# Mutating a nanobody against phosphohistidine phosphatase

Target, phosphohistidine phosphatase: MQVFIMRHGDAALDAASDSVRPLTPCGCDESRLMANWLKGQKVDIERVLVSPFLRAEQTLDVVGDCMNLPAQVDVLPELTPCGDVGLVSAYLQALANEEIGSVLVISHLPLVGYLVSELCPGETPPMFTTSAIANVTLDESGKGTFNWQMSPCNLKMAKAI

Starting nanobody: QVQLQESGGGLVQAGGSLRLSCKASGITVSDYNMTWYRQAPGKERELVALILSSGSAFTVDSVKGRFTISRDNVQNTVYLEMNNLKPEDTAVYYCNAWDTRTLEDYWGQGTQVTVSS

This is the structural model for those sequences.
Amino acid sequence: MQVFIMRHGDAALDAASDSVRPLTPCGCDESRLMANWLKGQKVDIERVLVSPFLRAEQTLDVVGDCMNLPAQVDVLPELTPCGDVGLVSAYLQALANEEIGSVLVISHLPLVGYLVSELCPGETPPMFTTSAIANVTLDESGKGTFNWQMSPCNLKMAKAI
Amino acid sequence: QVQLQESGGGLVQAGGSLRLSCKASGITVSDYNMTWYRQAPGKERELVALILSSGSAFTVDSVKGRFTISRDNVQNTVYLEMNNLKPEDTAVYYCNAWDTRTLEDYWGQGTQVTVSS
């Protein structure tokens, strides 16, 4: 099973509370860049896991405008910044037994980094910039391999060359 | 009114077996993700096992091969089969039902498992 772990796009600092901080225009543009890049890789997302925080949901909405996403979206409170990485990992490992080819996960720091380490034995938590995507292959035994990470900055640099 | 009732806990010698039951009322267990947690005195609550609404299951490495989660949709009950029990398995075991669409989150009161050496 392929797992695409995405940090939400850049978000406003000023809001009524942390959970309702919205994406900035830059956050939308960078998330669109990443979604169009995934579409170009011919990634077929079969399941979506998203944090209930507004900036994560808005990131999902931007991605959904650029590429086909499944109708089924799983909202997980454990994908919030203070969420339980152990439960998220357990959920993904249970899904790996269901013939699901690809999953998109949208979450926050520090959880996105800890999720890579939790799934991939021996990996330290990688750093995520906003809208960055890490790819993990999860085998049937529940062991993850960290394949690559891509960011808006990496894509802008690649296009300039 | 949603209720989860755990049963089947007790005192057992090391190497023994227990079967925990989580009987649900007010919900259908097959519509929910069902989780067993445990909490030892002075420790944080930890995940033990998960069964998704689809029927796919997961157990944590510390109990893998010893514990099995299962579901009986007719009895509306979730089970935790615990074999080769160890003193470190001593804890209160909690059943949890949760749903990713409605964000519903229901807990039982727990059942004590005590494993003597």

The nanobody's CDR2 rests on a target helix bearing Ala90, Tyr91, Ala94 and Leu95, with Glu98 just beyond. Its CDR3 meets the target's Leu87, Tyr91 and the stretch from Asp74 to Pro77. Numbering is sequential along each chain, not by an antibody scheme.

All structures and binding effects here come from computation, not measurement. Each variant changes one nanobody residue in the working design, the best so far.

## p.Leu50Gly

Problem: Might this variant be expected to bind more poorly?

Solution: Yes, far poorer binding is expected. Leu50 in CDR2 packs against the target's Ala90 and Tyr91. Glycine makes no lasting contact, and the nanobody docks differently, suggesting that leucine's nonpolar bulk helps seat it.

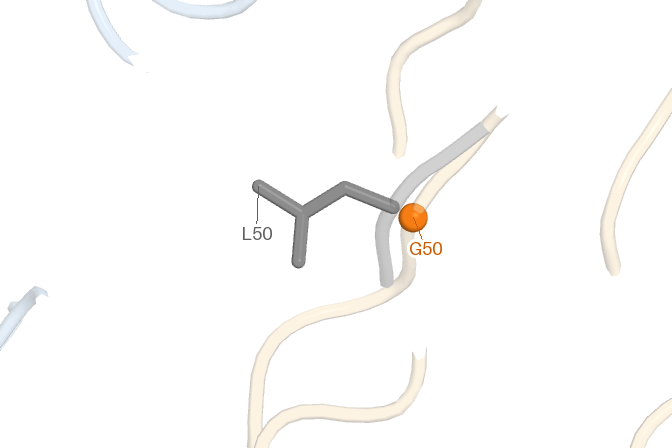
The p.Leu50Gly site, with the old binder laid onto the new pose: old side chains are gray, new ones orange and target residues blue, though none is near enough to draw here. In every panel, a dashed line is a polar contact in that particular model; the text counts only contacts that most of the models share.

## p.Thr100Tyr

Problem: Is predicted binding better after this mutation, or not?

Solution: Not. It's much worse. Thr100 in CDR3 nestles against the target's Asp74, Leu76 and Tyr91, hydrogen-bonds to Asp74, and pairs backbones with Val75. With tyrosine, no reliable complex emerges; the ring is probably too large.

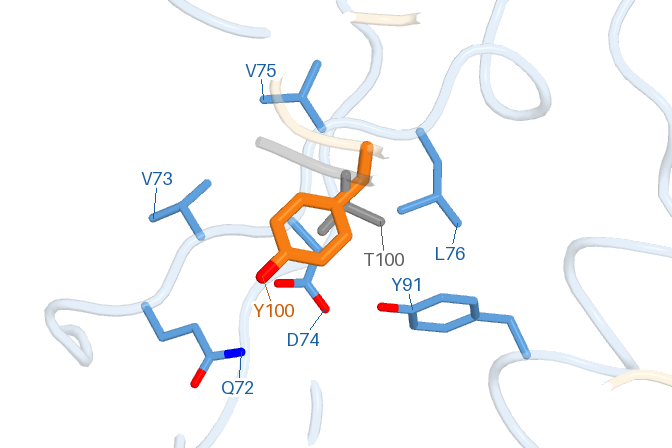
The p.Thr100Tyr site with target residues Gln72 to Leu76 and Tyr91.

## p.Asp31Gly

Problem: Is this mutation predicted to help, hurt or be neutral?

Solution: Neutral. Neither aspartate nor glycine at this CDR1 position keeps contact with the target, so there is presumably little to lose.

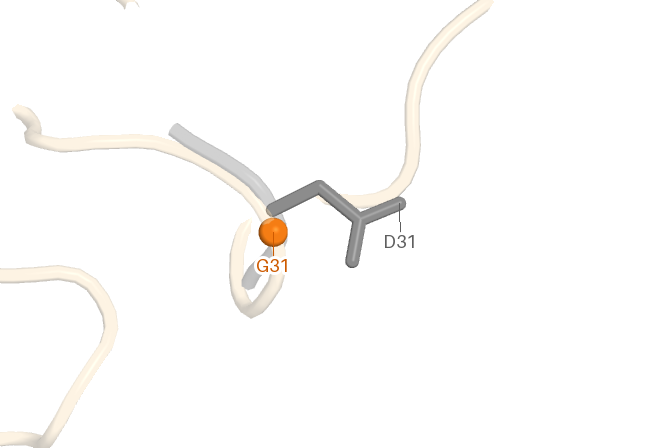
The p.Asp31Gly site, with no target residue near enough to draw.

## p.Phe58Glu

Problem: Is this variant predicted to hold the target as well as before?

Solution: Yes, about as well. Phe58 in CDR2 lies against the target's Ala90 and Gln93. Glutamate keeps Gln93, gives up Ala90 and hydrogen-bonds to the target's Asn97, while nanobody Leu50 loses target Tyr91. The new bond may offset the lost packing. Phe58 stays.

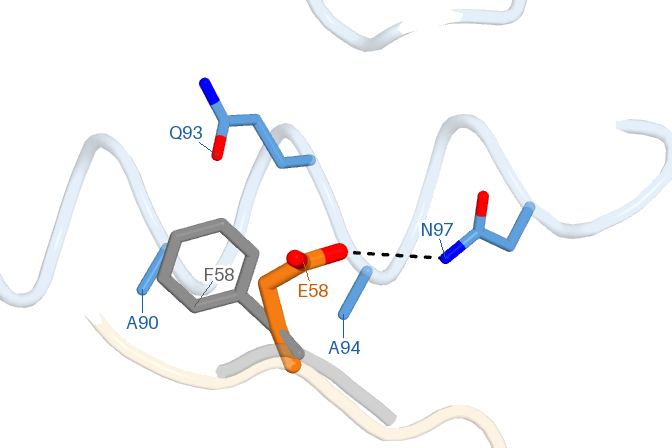
The p.Phe58Glu site with target Ala90, Gln93, Ala94 and Asn97.

## p.Arg101Asp

Problem: Does this variant hold the modelled target more tightly?

Solution: Seemingly yes. Arg101 in CDR3 only grazes the target's Gln72, aspartate has no steady partner, and nanobody Trp98 loses target Leu76. These contacts do not explain the gain. Asp101 joins the working design.

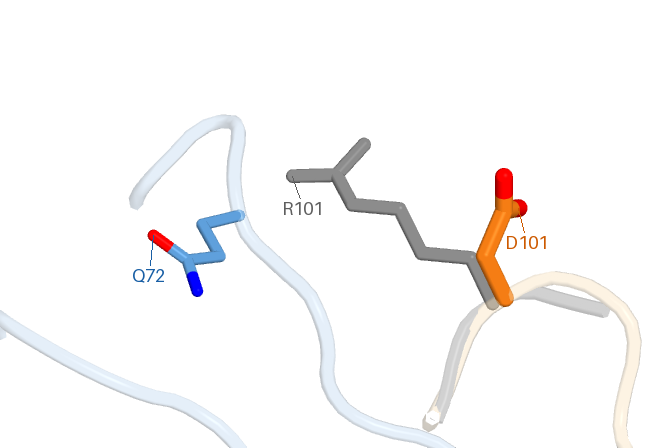
The p.Arg101Asp site with target Gln72.

## p.Thr100Leu

Problem: Might this variant be expected to bind more poorly?

Solution: Yes, much more poorly. Leucine still touches the target's Asp74, Leu76 and Tyr91, but threonine's hydrogen bonds to Asp74 and the Val75 backbone vanish. Nanobody Phe58 takes over target Ala94 from Ser56, and nanobody Leu103 loses target Val75. Packing alone apparently cannot replace threonine's fit.

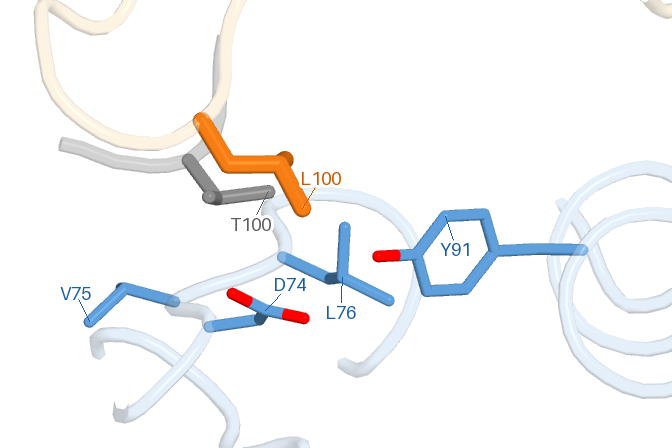
The p.Thr100Leu site with target Asp74, Val75, Leu76 and Tyr91.

## p.Phe58Lys

Problem: Is predicted binding better after this mutation, or not?

Solution: Better, yes. Lysine rests on the target's Ala90 and Gln93 just as phenylalanine does, plausibly using its hydrocarbon stem. The unchanged contacts leave the improvement unexplained. Lys58 joins Asp101 in the working design.

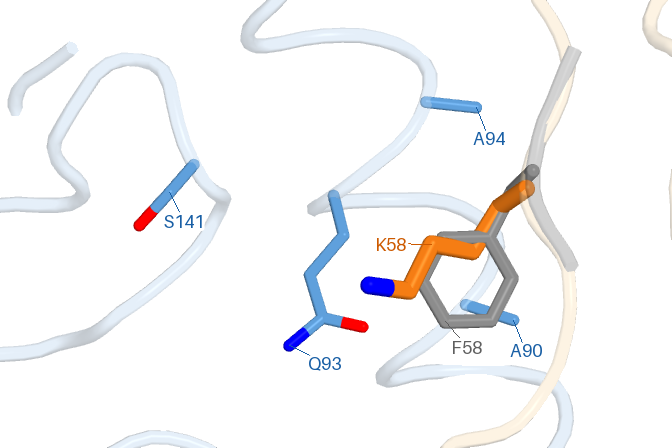
The p.Phe58Lys site with target Ala90, Gln93, Ala94 and Ser141.

## p.Leu52Trp

Problem: Is this mutation predicted to help, hurt or be neutral?

Solution: It hurts badly. Leu52 in CDR2 fits against the target's Tyr91, Ala94 and Leu95. The tryptophan variant cannot be placed with confidence, perhaps because its double ring overfills this hydrophobic patch.

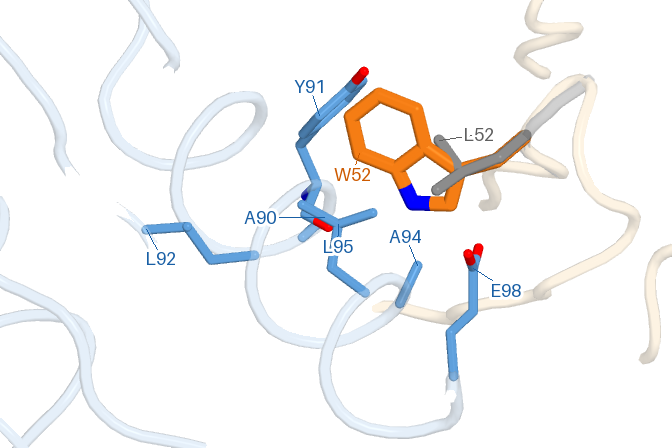
The p.Leu52Trp variant laid onto the earlier pose, with target Ala90, Tyr91, Leu92, Ala94, Leu95 and Glu98.

## p.Thr100Leu, with Lys58 present

Problem: Is this variant predicted to hold the target as well as before?

Solution: No, it holds far less well. In this working design, Thr100 already lacks its bond to the target's Asp74. Leucine keeps the packing but again loses the backbone bond to target Val75, and nanobody Asp101 now sits near the like-charged Asp74. Losing the backbone bond, common to both leucine variants, is the likelier cause.

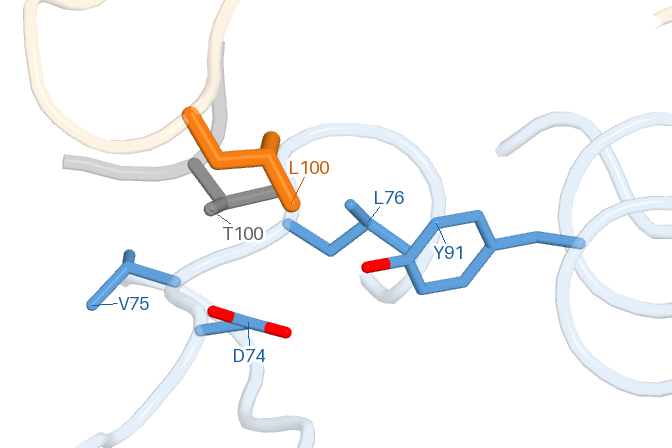
The p.Thr100Leu site in this background, with target Asp74, Val75, Leu76 and Tyr91.

## p.Trp98Ile

Problem: Does this variant hold the modelled target more tightly?

Solution: Seemingly not; its grip loosens greatly. Trp98 in CDR3 covers the target's Leu87 and Tyr91. With isoleucine, the docking becomes uncertain. Though hydrophobic, it probably lacks the breadth to span both residues.

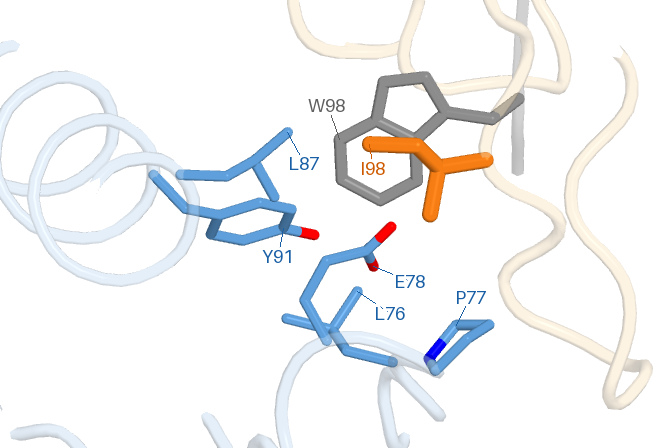
The p.Trp98Ile site with target Leu76, Pro77, Glu78, Leu87 and Tyr91.

## p.Lys58Thr

Problem: Might this variant be expected to bind more poorly?

Solution: No; binding should be similar. Threonine keeps lysine's contacts with the target's Ala90 and Gln93 and adds a hydrogen bond to Gln93, while nanobody Ala57 bonds through its backbone to target Asn97. A positive charge thus seems unnecessary here. Lys58 stays.

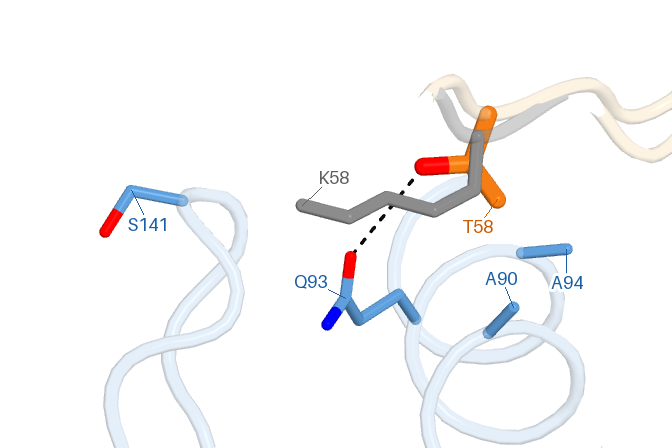
The p.Lys58Thr site with target Ala90, Gln93, Ala94 and Ser141.

## p.Leu52His

Problem: Is predicted binding better after this mutation, or not?

Solution: Not. It's far worse. Leucine's seat on the target's Tyr91, Ala94 and Leu95 gives way to no dependable binding arrangement. A flat, polar ring likely suits this nonpolar surface poorly.

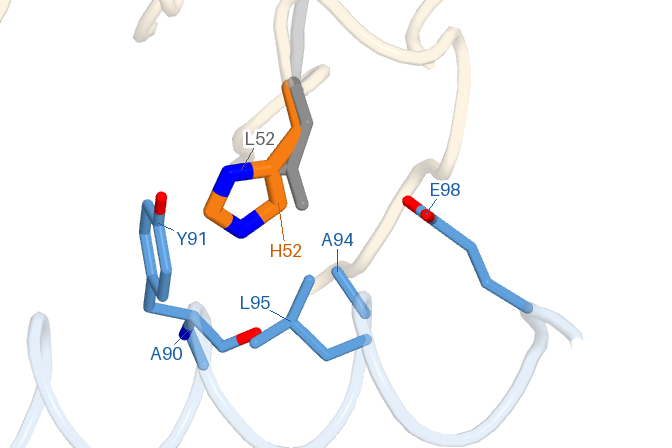
The p.Leu52His variant laid onto the earlier pose, with target Ala90, Tyr91, Ala94, Leu95 and Glu98.

## p.Leu50Lys

Problem: Is this mutation predicted to help, hurt or be neutral?

Solution: It hurts severely. The nanobody shifts, and position 50 leaves the target's Ala90 and Tyr91 for a salt bridge with the target's Asp61. As with glycine, losing leucine's hydrophobic fit seems to unseat the binder, and the new ion pair does not compensate.

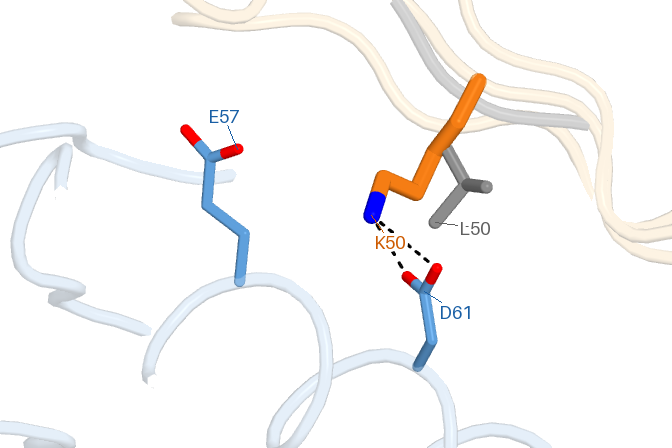
The p.Leu50Lys site, with the old binder laid onto the new pose, beside target Glu57 and Asp61.

## p.Leu52Met

Problem: Is this variant predicted to hold the target as well as before?

Solution: No, it holds much less well. Methionine touches the same target residues as leucine, Tyr91, Ala94 and Leu95, though nanobody Thr100 loses Tyr91. That hardly explains so large a drop; a flexible, unbranched chain may fit less snugly.

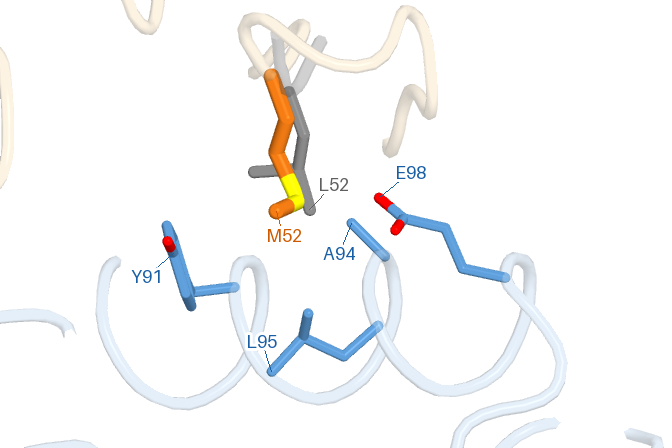
The p.Leu52Met site with target Tyr91, Ala94, Leu95 and Glu98.

## p.Leu52Ile

Problem: Does this variant hold the modelled target more tightly?

Solution: Seemingly not; its grip stays similar. Isoleucine keeps the target's Tyr91 and Ala94 and trades Leu95 for Glu98, while nanobody Thr100 regains its hydrogen bond to target Asp74. A compact, branched hydrophobe appears to be what fits. Leu52 stays.

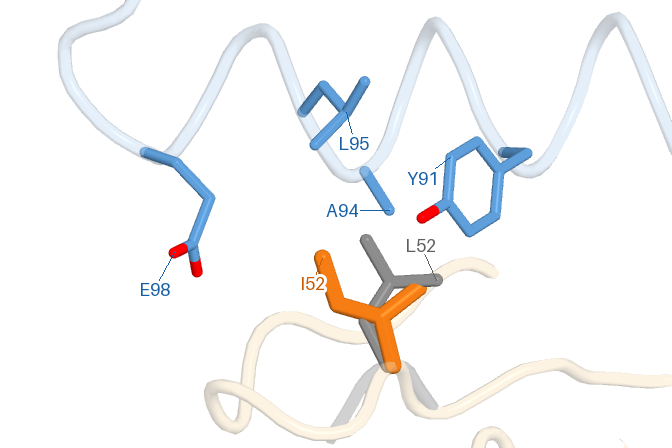
The p.Leu52Ile site with target Tyr91, Ala94, Leu95 and Glu98.

## The resulting design

The best design carries p.Arg101Asp and p.Phe58Lys. It is predicted to bind far better than the starting nanobody, with a confidently modelled interface.

Final sequence: QVQLQESGGGLVQAGGSLRLSCKASGITVSDYNMTWYRQAPGKERELVALILSSGSAKTVDSVKGRFTISRDNVQNTVYLEMNNLKPEDTAVYYCNAWDTDTLEDYWGQGTQVTVSS

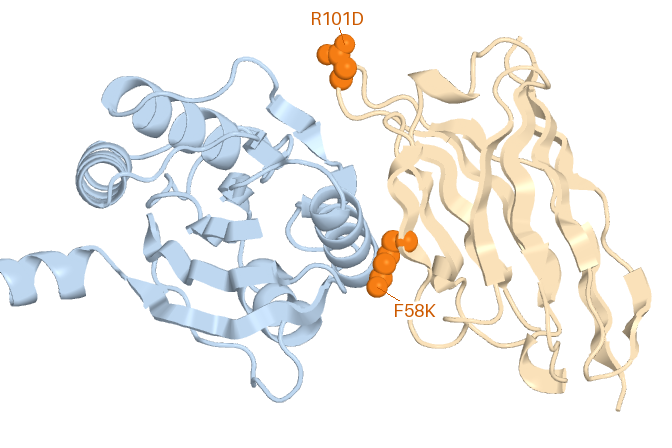
The final complex, with the target pale blue, the nanobody pale orange and the changed side chains as orange spheres.

## What this target wants

The predictions favor a hydrophobic core around the target's Tyr91: nanobody leucine at 50, leucine or isoleucine at 52, and broad, aromatic tryptophan at 98. They also favor threonine at 100, which allows backbone pairing with the target's Val75. Supporting contacts, never varied here, join nanobody Leu47 to target Leu87, nanobody Ser54 and Ser56 to target Glu98, and nanobody Leu103 to target Val75 and Pro77.

The gains come at the nanobody's rim, where lysine or threonine at 58 and aspartate at 101 fare best. The predictions argue against glycine or lysine at 50, rings or methionine at 52, shrinking 98 to isoleucine, and bulkier side chains at 100.